# Reshaping a nanobody against an ArsR-type helix-turn-helix protein

The target is an HTH ArsR-type domain-containing protein from Spirochaetota, or possibly one domain of it.

Target sequence: MDTTELELARNRAKVFKAMAHPSRMHIIGLLRDGPRNVGELTATIGSDISTVSKHLGILKKSGIVSAEQRGKSVYYELYCSCIPEFVRCVDEVIAHNICPVRPARRN

Starting nanobody (VHH) sequence: QVQLQESGGGLVQPGGSLRLSCAASGSILRFSGVGWYRQPPGKQREWVATINNKGNTGYADSVKGRFAISRDNAKNTVYLQMNDLKPEDTAVYYCNAPSVAGSSWGQGTQVTVSS

The two are predicted to dock like this:
């Protein structure tokens, strides 16, 4: 693997690593329908606000979510609509344990 | 898809109380949490309170100590008890559940607190 391909693989891995946590995947799901207040996310998840804010920070640093100050509250949202479609693909792998493959020849 | 329907709004005097209901067409335990939101006149919709599927609750600072969220799993209903109401609480109130499958907002229920 040349240096450019390795750098691309490392950058891709950083994004996947940011998603590779049950709490962070739960947050992504909660943000599917639009922006959510950090207090709402905290109450839904049932963890303390500092733990939830740490997960949101990891997701924000990786570019998966963005944050907006609205008065005294911070709202988070998914950076782009592509993320729910990626999660849908992951769900298909989980549910069916497959991706489409060519039919095998018999005999 | 489970749908949520708000009811219980009305006109009350400052210091009064109302109880809002959020009736679901199916089990509310399928949601990670059910929340109440409000849209004051001319403003964006804002979060008010949430109850999660394990019974944990959370409140916006503006309503802490005055509002209480609860649920009745047998009736598939989430309640918002609103006490010590203020003119600033005037809004259309909505219930909604964030979900990986998506959800839509209902028509809401109007709460008017007039002096």
């Amino acid at each position: 693997m040349d240096t450019t391909e390795l750098e691309l693989a490392r950058n891709r891995a950083k994004v996947f690593k940011a998603m590779a946590h049950p709490s962070r995947m739960h947050i992504i799901g909660l943000l599917r329908d639009g922006p959510r207040n950090v207090g709402e996310l905290t109450a839904t998840i049932g963890s303390d606000i500092s733990t939830v804010s740490k997960h949101l920070g990891i997701l924000k640093k990786s570019g998966i979510v963005s944050a907006e100050q609205r008065g005294k509250s911070v709202y988070y949202e998914l950076y782009c609509s592509c993320i729910p479609e990626f999660v849908r693909c992951v769900d298909e792998v989980i549910a069916h344990n497959i991706c489409p493959v060519r039919p095998a020849r018999r005999n | 898809q489970v749908q949520l329907q708000e009811s219980g709004g009305g006109l009350v005097q400052p210091g009064g109380s109302l109880r809002l209901s959020c009736a679901a067409s199916g089990s509310i335990l399928r949601f990670s949490g059910v929340g109440w939101y409000r849209q004051p006149p001319g403003k964006q919709r804002e979060w008010v309170a949430t109850i999660n599927n394990k019974g944990n609750t959370g409140y916006a600072d503006s309503v802490k100590g005055r509002f209480a969220i609860s649920r009745d799993n047998a009736k598939n209903t989430v309640y918002l008890q609103m006490n010590d109401l203020k003119p600033e609480d005037t809004a259309v109130y909505y219930c909604n559940a964030p979900s990986v499958a998506g959800s839509s907002w209902g028509q809401g229920t109007q709460v008017t607190v007039s002096s």

Residues are numbered sequentially along each chain, without an antibody numbering scheme. All structures and binding effects here are predictions, and experiments might tell a different story.

The site spans two helical stretches of the target, one carrying H26, G29, L30 and R32, the other G39, E40, A43 and T44. The loop between them holds D33, R36 and N37.

In the starting nanobody, framework Y37 hydrogen-bonds to target E40, while W47 lies against target N37, G39 and E40. S32 in CDR1 hydrogen-bonds to target H26, and T50 and N52 in CDR2 meet target A43 and T44. In CDR3, P98 rests on target L30 and R36, the V100 backbone bonds to target R32, and S103 bonds to target D33. Every substitution below is in the binder.

## Candidate 1: G33F/S99N

With G33F in CDR1 and S99N in CDR3, the design ranks far lower than the start. G33 originally grazes target T44, and S99 lightly touches target G29, R32 and D33. The variant has no reliable predicted placement, so its contacts are unknown. A phenyl ring may crowd the space glycine leaves, but either substitution could be responsible.

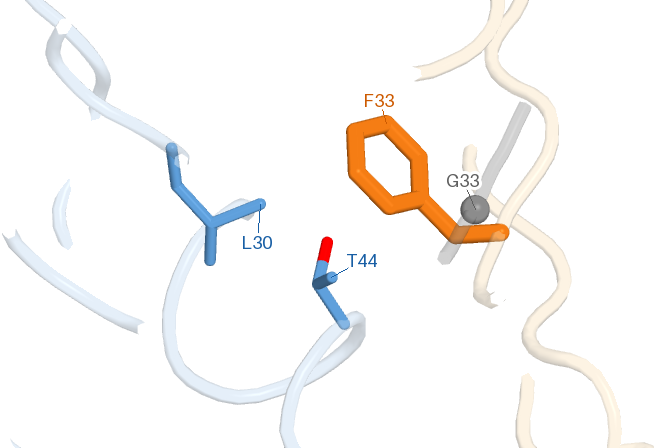
G33F near target L30 and T44, with the old side chain gray, the new one orange and target residues blue. Each close-up shows one of several predicted models, with close polar atoms joined by dashes; the discussion ignores those that don't recur across predictions.

## Candidate 2: L29E/A101L

L29E in CDR1 and A101L in CDR3 leave the ranking about the same. Binder position 29 has no consistent target contact as leucine or glutamate, and position 101 only brushes target R32 either way. Framework Q44 picks up contact with target R70, without evident benefit. The start remains the current lead.

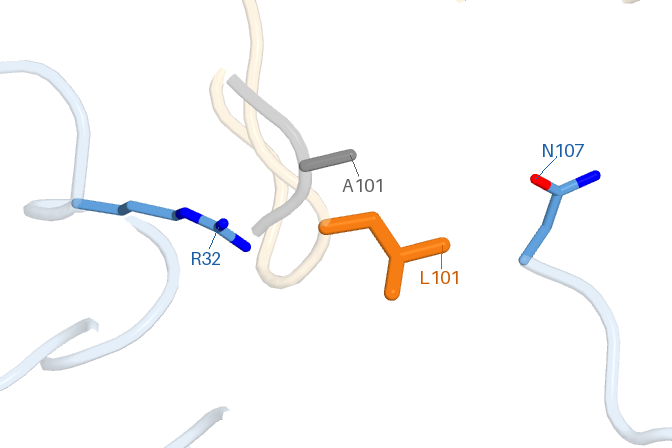
A101L with target R32 and N107.

## Candidate 3: S32T/G58R

The modelled interaction gets weaker with S32T in CDR1 and G58R in CDR2. In the current lead, S32 bonds to target H26 and G58 just reaches target A43. Threonine keeps a hydroxyl but adds a branch, while arginine adds length and charge. Either might fit poorly, though the new complex is too uncertain to tell.

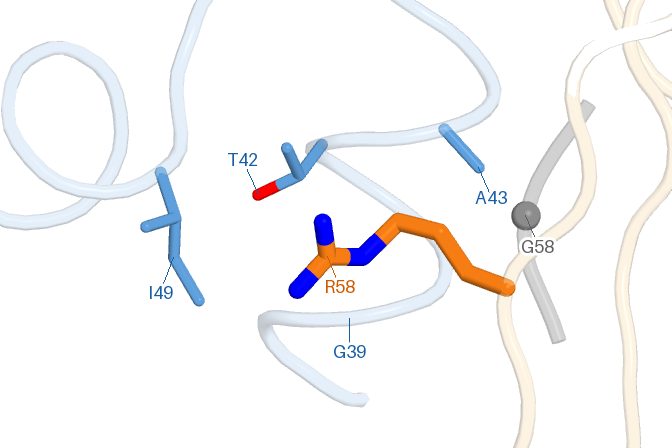
G58R with target G39, T42, A43 and I49.

## Candidate 4: T50S/S103G

T50S in CDR2 with S103G in CDR3 is expected to be a much weaker binder, and no dependable pose emerges. Serine lacks the methyl group of T50, which sits against target A43 and T44. Glycine removes the hydroxyl that S103 offers target D33 and may loosen the backbone that also bonds there.

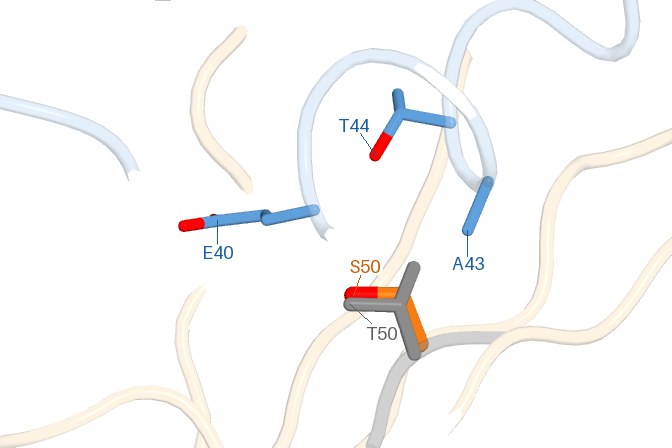
T50S with target E40, A43 and T44.

## Candidate 5: V100P/A101E

The CDR3 pair V100P/A101E ranks higher and becomes the current lead. P100 keeps the backbone hydrogen bond to target R32 and adds packing against target G29. E101, like alanine before it, hardly touches target R32.

A helical glycine leaves a shallow surface that a compact ring can cover, and proline may also steady the loop. That makes P100 a plausible contributor, though the two substitutions are not separated here.

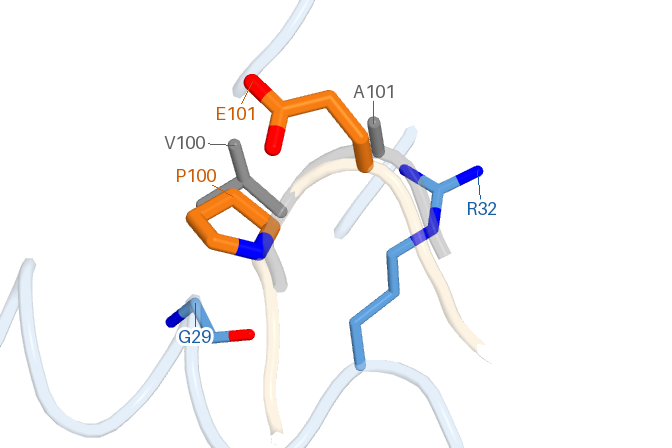
V100P/A101E with target G29 and R32.

## Candidate 6: G33R/S99A

Adding G33R in CDR1 and S99A in CDR3 makes the modelled interaction much weaker. G33 skims target T44 and S99 skims target G29, R32 and D33, but their replacements cannot be placed with confidence. As in candidate 1, lightly touching positions prove sensitive, perhaps because space is tight or loop shape depends on them.

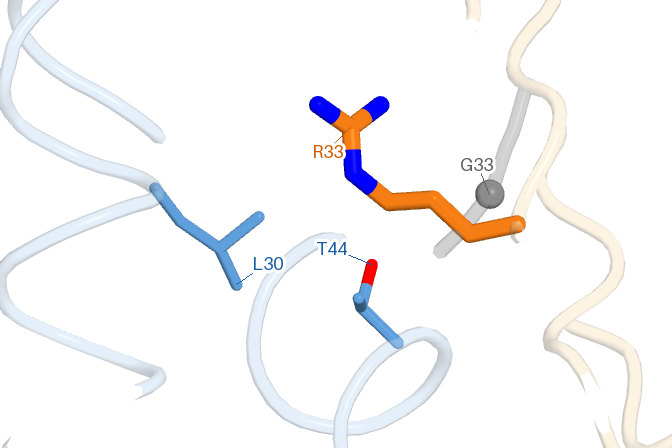
G33R with target L30 and T44.

## Candidate 7: N52L/S103V

N52L in CDR2 with S103V in CDR3 ranks far below the current lead. N52 hydrogen-bonds to the backbone of target A43 and T44, which a leucine side chain cannot do. Valine likewise cannot replace the S103 hydroxyl at target D33. Lost polar contacts are a reasonable guess, but there is no trustworthy pose to confirm it.

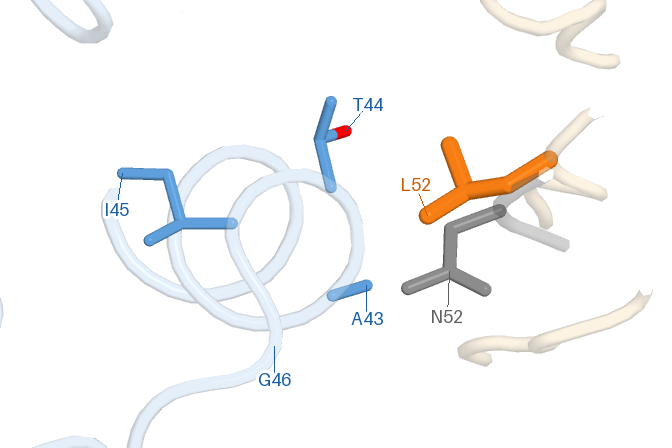
N52L with target A43, T44, I45 and G46.

## Candidate 8: E101Y/S103Y

With two CDR3 tyrosines, E101Y/S103Y is expected to be a far weaker binder. Y101 only brushes target R32 and D91. Y103 loses serine's backbone and side-chain bonds to target D33, making just glancing contact there and with target L30 and R36.

Backbone hydrogen bonds from binder P100 to target R32 and binder W47 to target Y75 also disappear, suggesting that the added bulk shifts the wider interface.

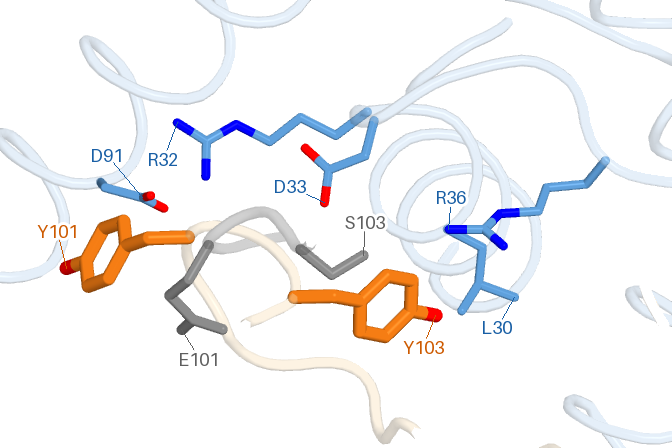
E101Y/S103Y with target L30, R32, D33, R36 and D91.

## Candidate 9: S32D/P100V

S32D in CDR1 and the CDR3 reversion P100V leave the modelled interaction essentially unchanged. D32 preserves the hydrogen bond to target H26. V100 retains the backbone bond to target R32 but gives up the packing on target G29. Either proline's contribution is modest or aspartate offsets its loss. The current lead keeps S32 and P100.

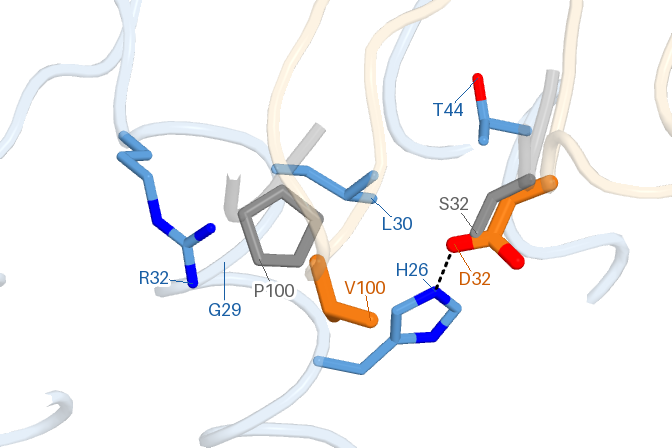
S32D/P100V with target H26, G29, L30, R32 and T44.

## Candidate 10: N96E/S103D

The design ranks much lower with N96E/S103D in CDR3. In the current lead, N96 hydrogen-bonds to target R36 and S103 to target D33. Acids might seem to suit that arginine, but target D33 and E40 lie nearby and could repel them. This remains an inference, since the variant finds no convincing placement.

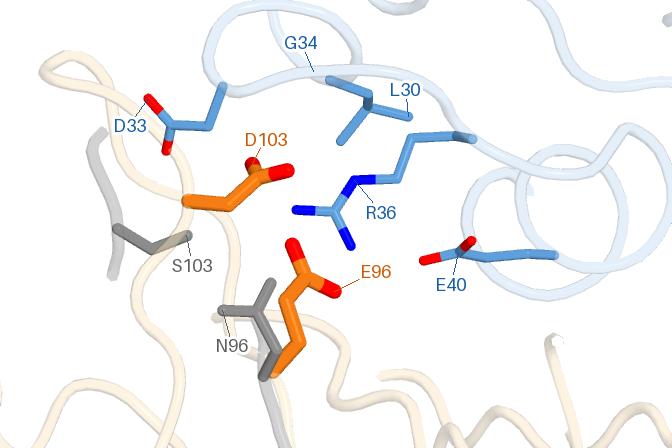
N96E/S103D laid onto the earlier design's pose, with target L30, D33, G34, R36 and E40.

## Candidate 11: T50F/E101Y

T50F in CDR2 and E101Y in CDR3 weaken the modelled interaction sharply, leaving the binding geometry unresolved. T50 lies against target A43, where a phenyl ring may not have room. E101 scarcely reaches target R32, so crowding at binder position 50 seems the likelier cause.

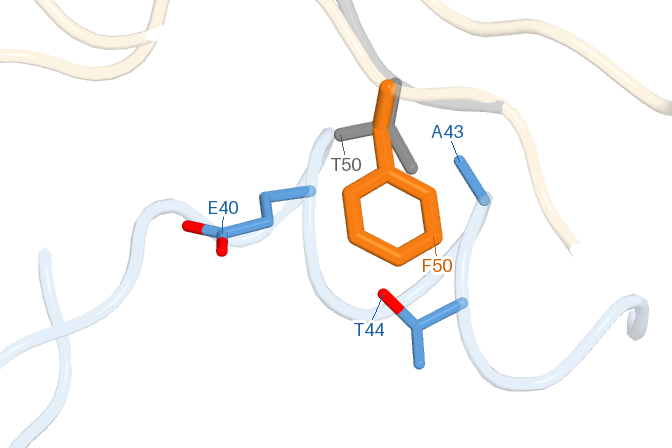
T50F with target E40, A43 and T44.

## Candidate 12: S32A/G33F

The CDR1 pair S32A/G33F ranks lower. F33 packs against target L30 and T44, far more contact than glycine makes, while A32 loses the bond to target H26.

Elsewhere, binder P98 comes off target L30, N52 loses its bond to the target A43 backbone, and S103 loses its backbone bond to target D33. The ring appears to gain its contacts at the expense of existing ones.

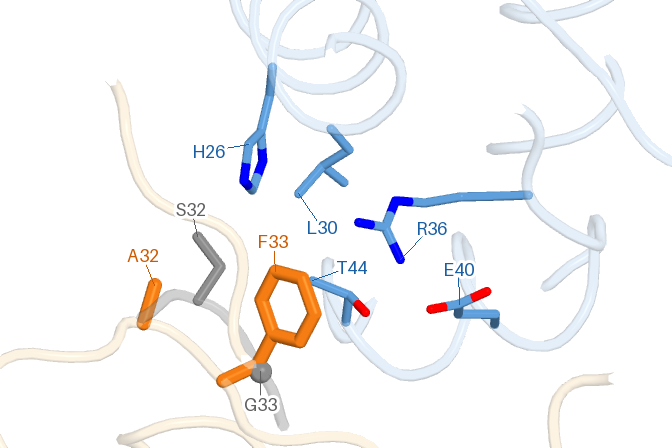
S32A/G33F with target H26, L30, R36, E40 and T44.

## Candidate 13: P98L/E101R

P98L/E101R in CDR3 is expected to be a stronger binder and becomes the current lead, retaining P100. L98 rests on target L30 and R36, as proline does, and R101 still only grazes target R32.

The differences appear around them. Binder P100 now also packs against target H26 and L30, and the S103 side chain bonds to target R36 in place of D33. Binder S32 loses its bond to target H26, so that bond seems dispensable here. Leucine may let the loop settle more closely, although the charge reversal could also contribute.

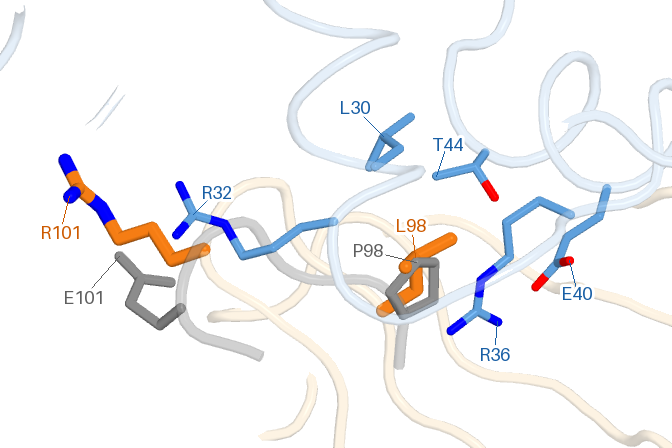
P98L/E101R with target L30, R32, R36, E40 and T44.

## Candidate 14: N96R/P100L

The modelled interaction gets far weaker with N96R/P100L in CDR3. R96 replaces a hydrogen bond to target R36 with a positive charge close beside it. L100 keeps contact with target H26 but loses G29 and L30.

Binder R101 gains a backbone bond to target R32, but binder Q44, W47 and L98 lose their respective contacts with target R70, Y75 and L30. Repulsion and poorer packing probably both matter.

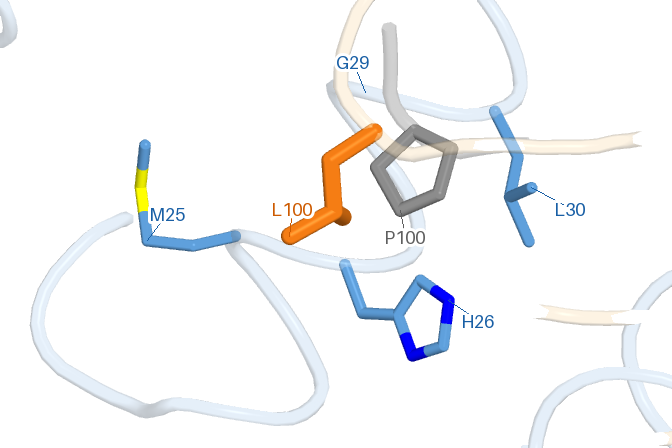
P100L with target M25, H26, G29 and L30.

## Candidate 15: L98V/S103R

L98V/S103R, both in CDR3, ranks far lower. The shorter V98 reaches target R36 but no longer L30. R103 keeps the backbone bond to target D33 and lies against target R36, trading serine's hydrogen bond there for a clash of like charges. The added contact apparently cannot offset these costs.

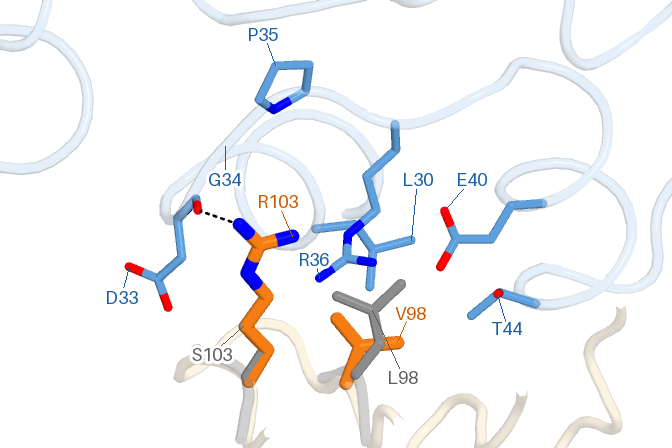
L98V/S103R with target L30, D33, G34, P35, R36, E40 and T44.

## Candidate 16: T50F/L98F

With T50F in CDR2 and L98F in CDR3, the nanobody is expected to be a much weaker binder. T50 already fits against target A43, and L98 against target L30 and R36. The rings may overfill these spaces, though no reliable complex shows how. Both candidates carrying T50F fare badly, each with a second substitution.

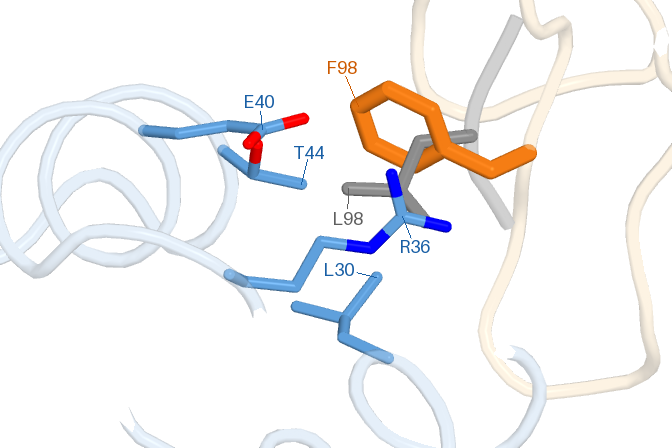
L98F with target L30, R36, E40 and T44.

## Candidate 17: R101Y/S103A

R101Y/S103A in CDR3 ranks about level with the current lead and is not carried forward. Y101 touches target R32 as lightly as arginine does. A103 loses the side-chain bond to target R36 but keeps the backbone bond to target D33.

Small size and backbone geometry therefore seem more important at binder position 103 than the hydroxyl. Tolerance of Y101 also points toward S103Y and T50F as the problems in candidates 8 and 11.

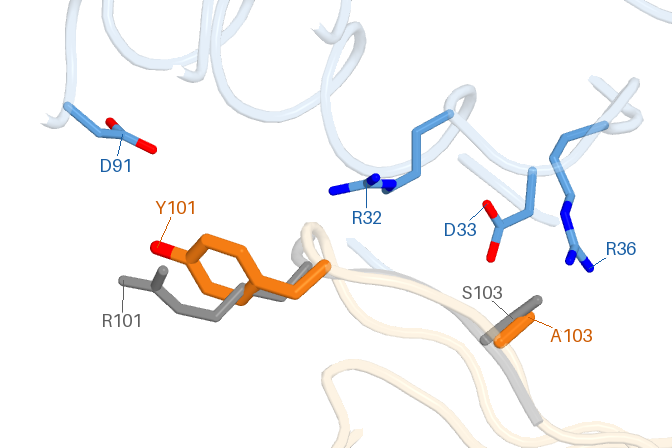
R101Y/S103A with target R32, D33, R36 and D91.

## Candidate 18: S32F/L98V

S32F in CDR1 with L98V in CDR3 makes the modelled interaction weaker. F32 packs against target H26 and L30, which serine only brushes, while V98 holds target L30 but loses R36. Binder P100 comes away from target G29 and L30, and S103 loses its bond to target R36. The ring may compete with CDR3 for the same surface, and valine again covers only part of leucine's patch.

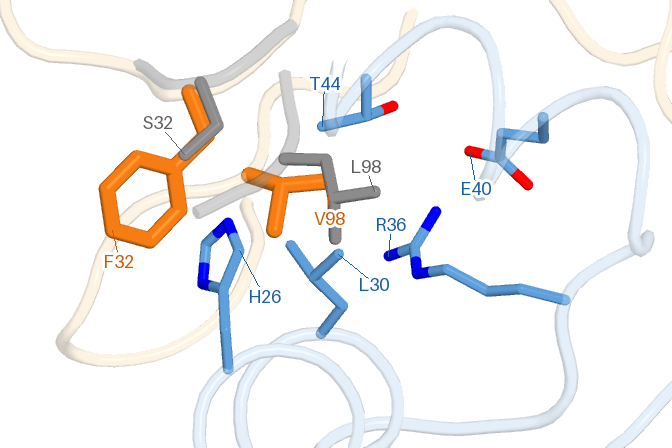
S32F/L98V with target H26, L30, R36, E40 and T44.

## The final design: P98L/V100P/A101R

Candidate 13 is the best design overall and ranks far higher than the start, with a confidently predicted interface. It combines P100 from candidate 5 with L98 and R101.

Final sequence: QVQLQESGGGLVQPGGSLRLSCAASGSILRFSGVGWYRQPPGKQREWVATINNKGNTGYADSVKGRFAISRDNAKNTVYLQMNDLKPEDTAVYYCNALSPRGSSWGQGTQVTVSS

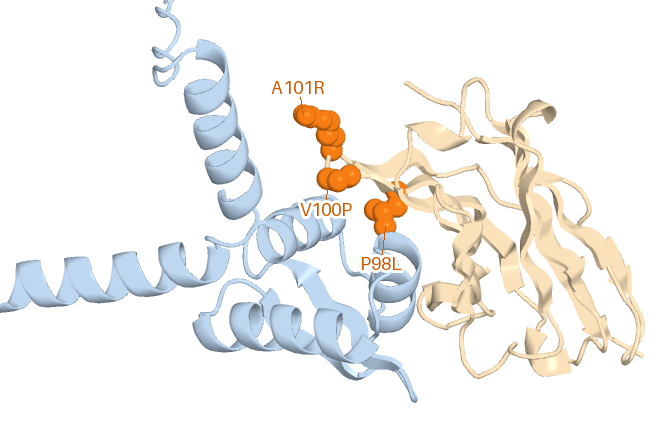
The whole final complex, with the target pale blue, the binder pale orange and the side chains changed by P98L/V100P/A101R as orange spheres.

## What this target wants from a binder

The predictions favor compact, nonpolar CDR3 packing: leucine at binder position 98 spanning target L30 and R36, and proline at 100 covering target H26, G29 and L30. They also favor neutral, polar N96 beside target R36, and serine or alanine at 103 with its backbone bonded to target D33. Binder position 101 makes little contact and accepts varied side chains.

Outside CDR3, the favored binder keeps a modestly sized T50 against target A43 and a hydrogen-bond donor, N52, at the backbone of target A43 and T44. Framework Y37 and W47 provide aromatic contacts around target E40, and Q44 meets target R70, though no substitution tests these three.

The predictions disfavor bulky residues at binder positions 32, 33, 50 and 103, charges at 96 and 103, and shortening L98 to valine. These trends come from paired substitutions, so individual effects remain inferred. Overall, the models favor added packing that leaves CDR3 seated on the target helix and the backbone bond to target D33 intact.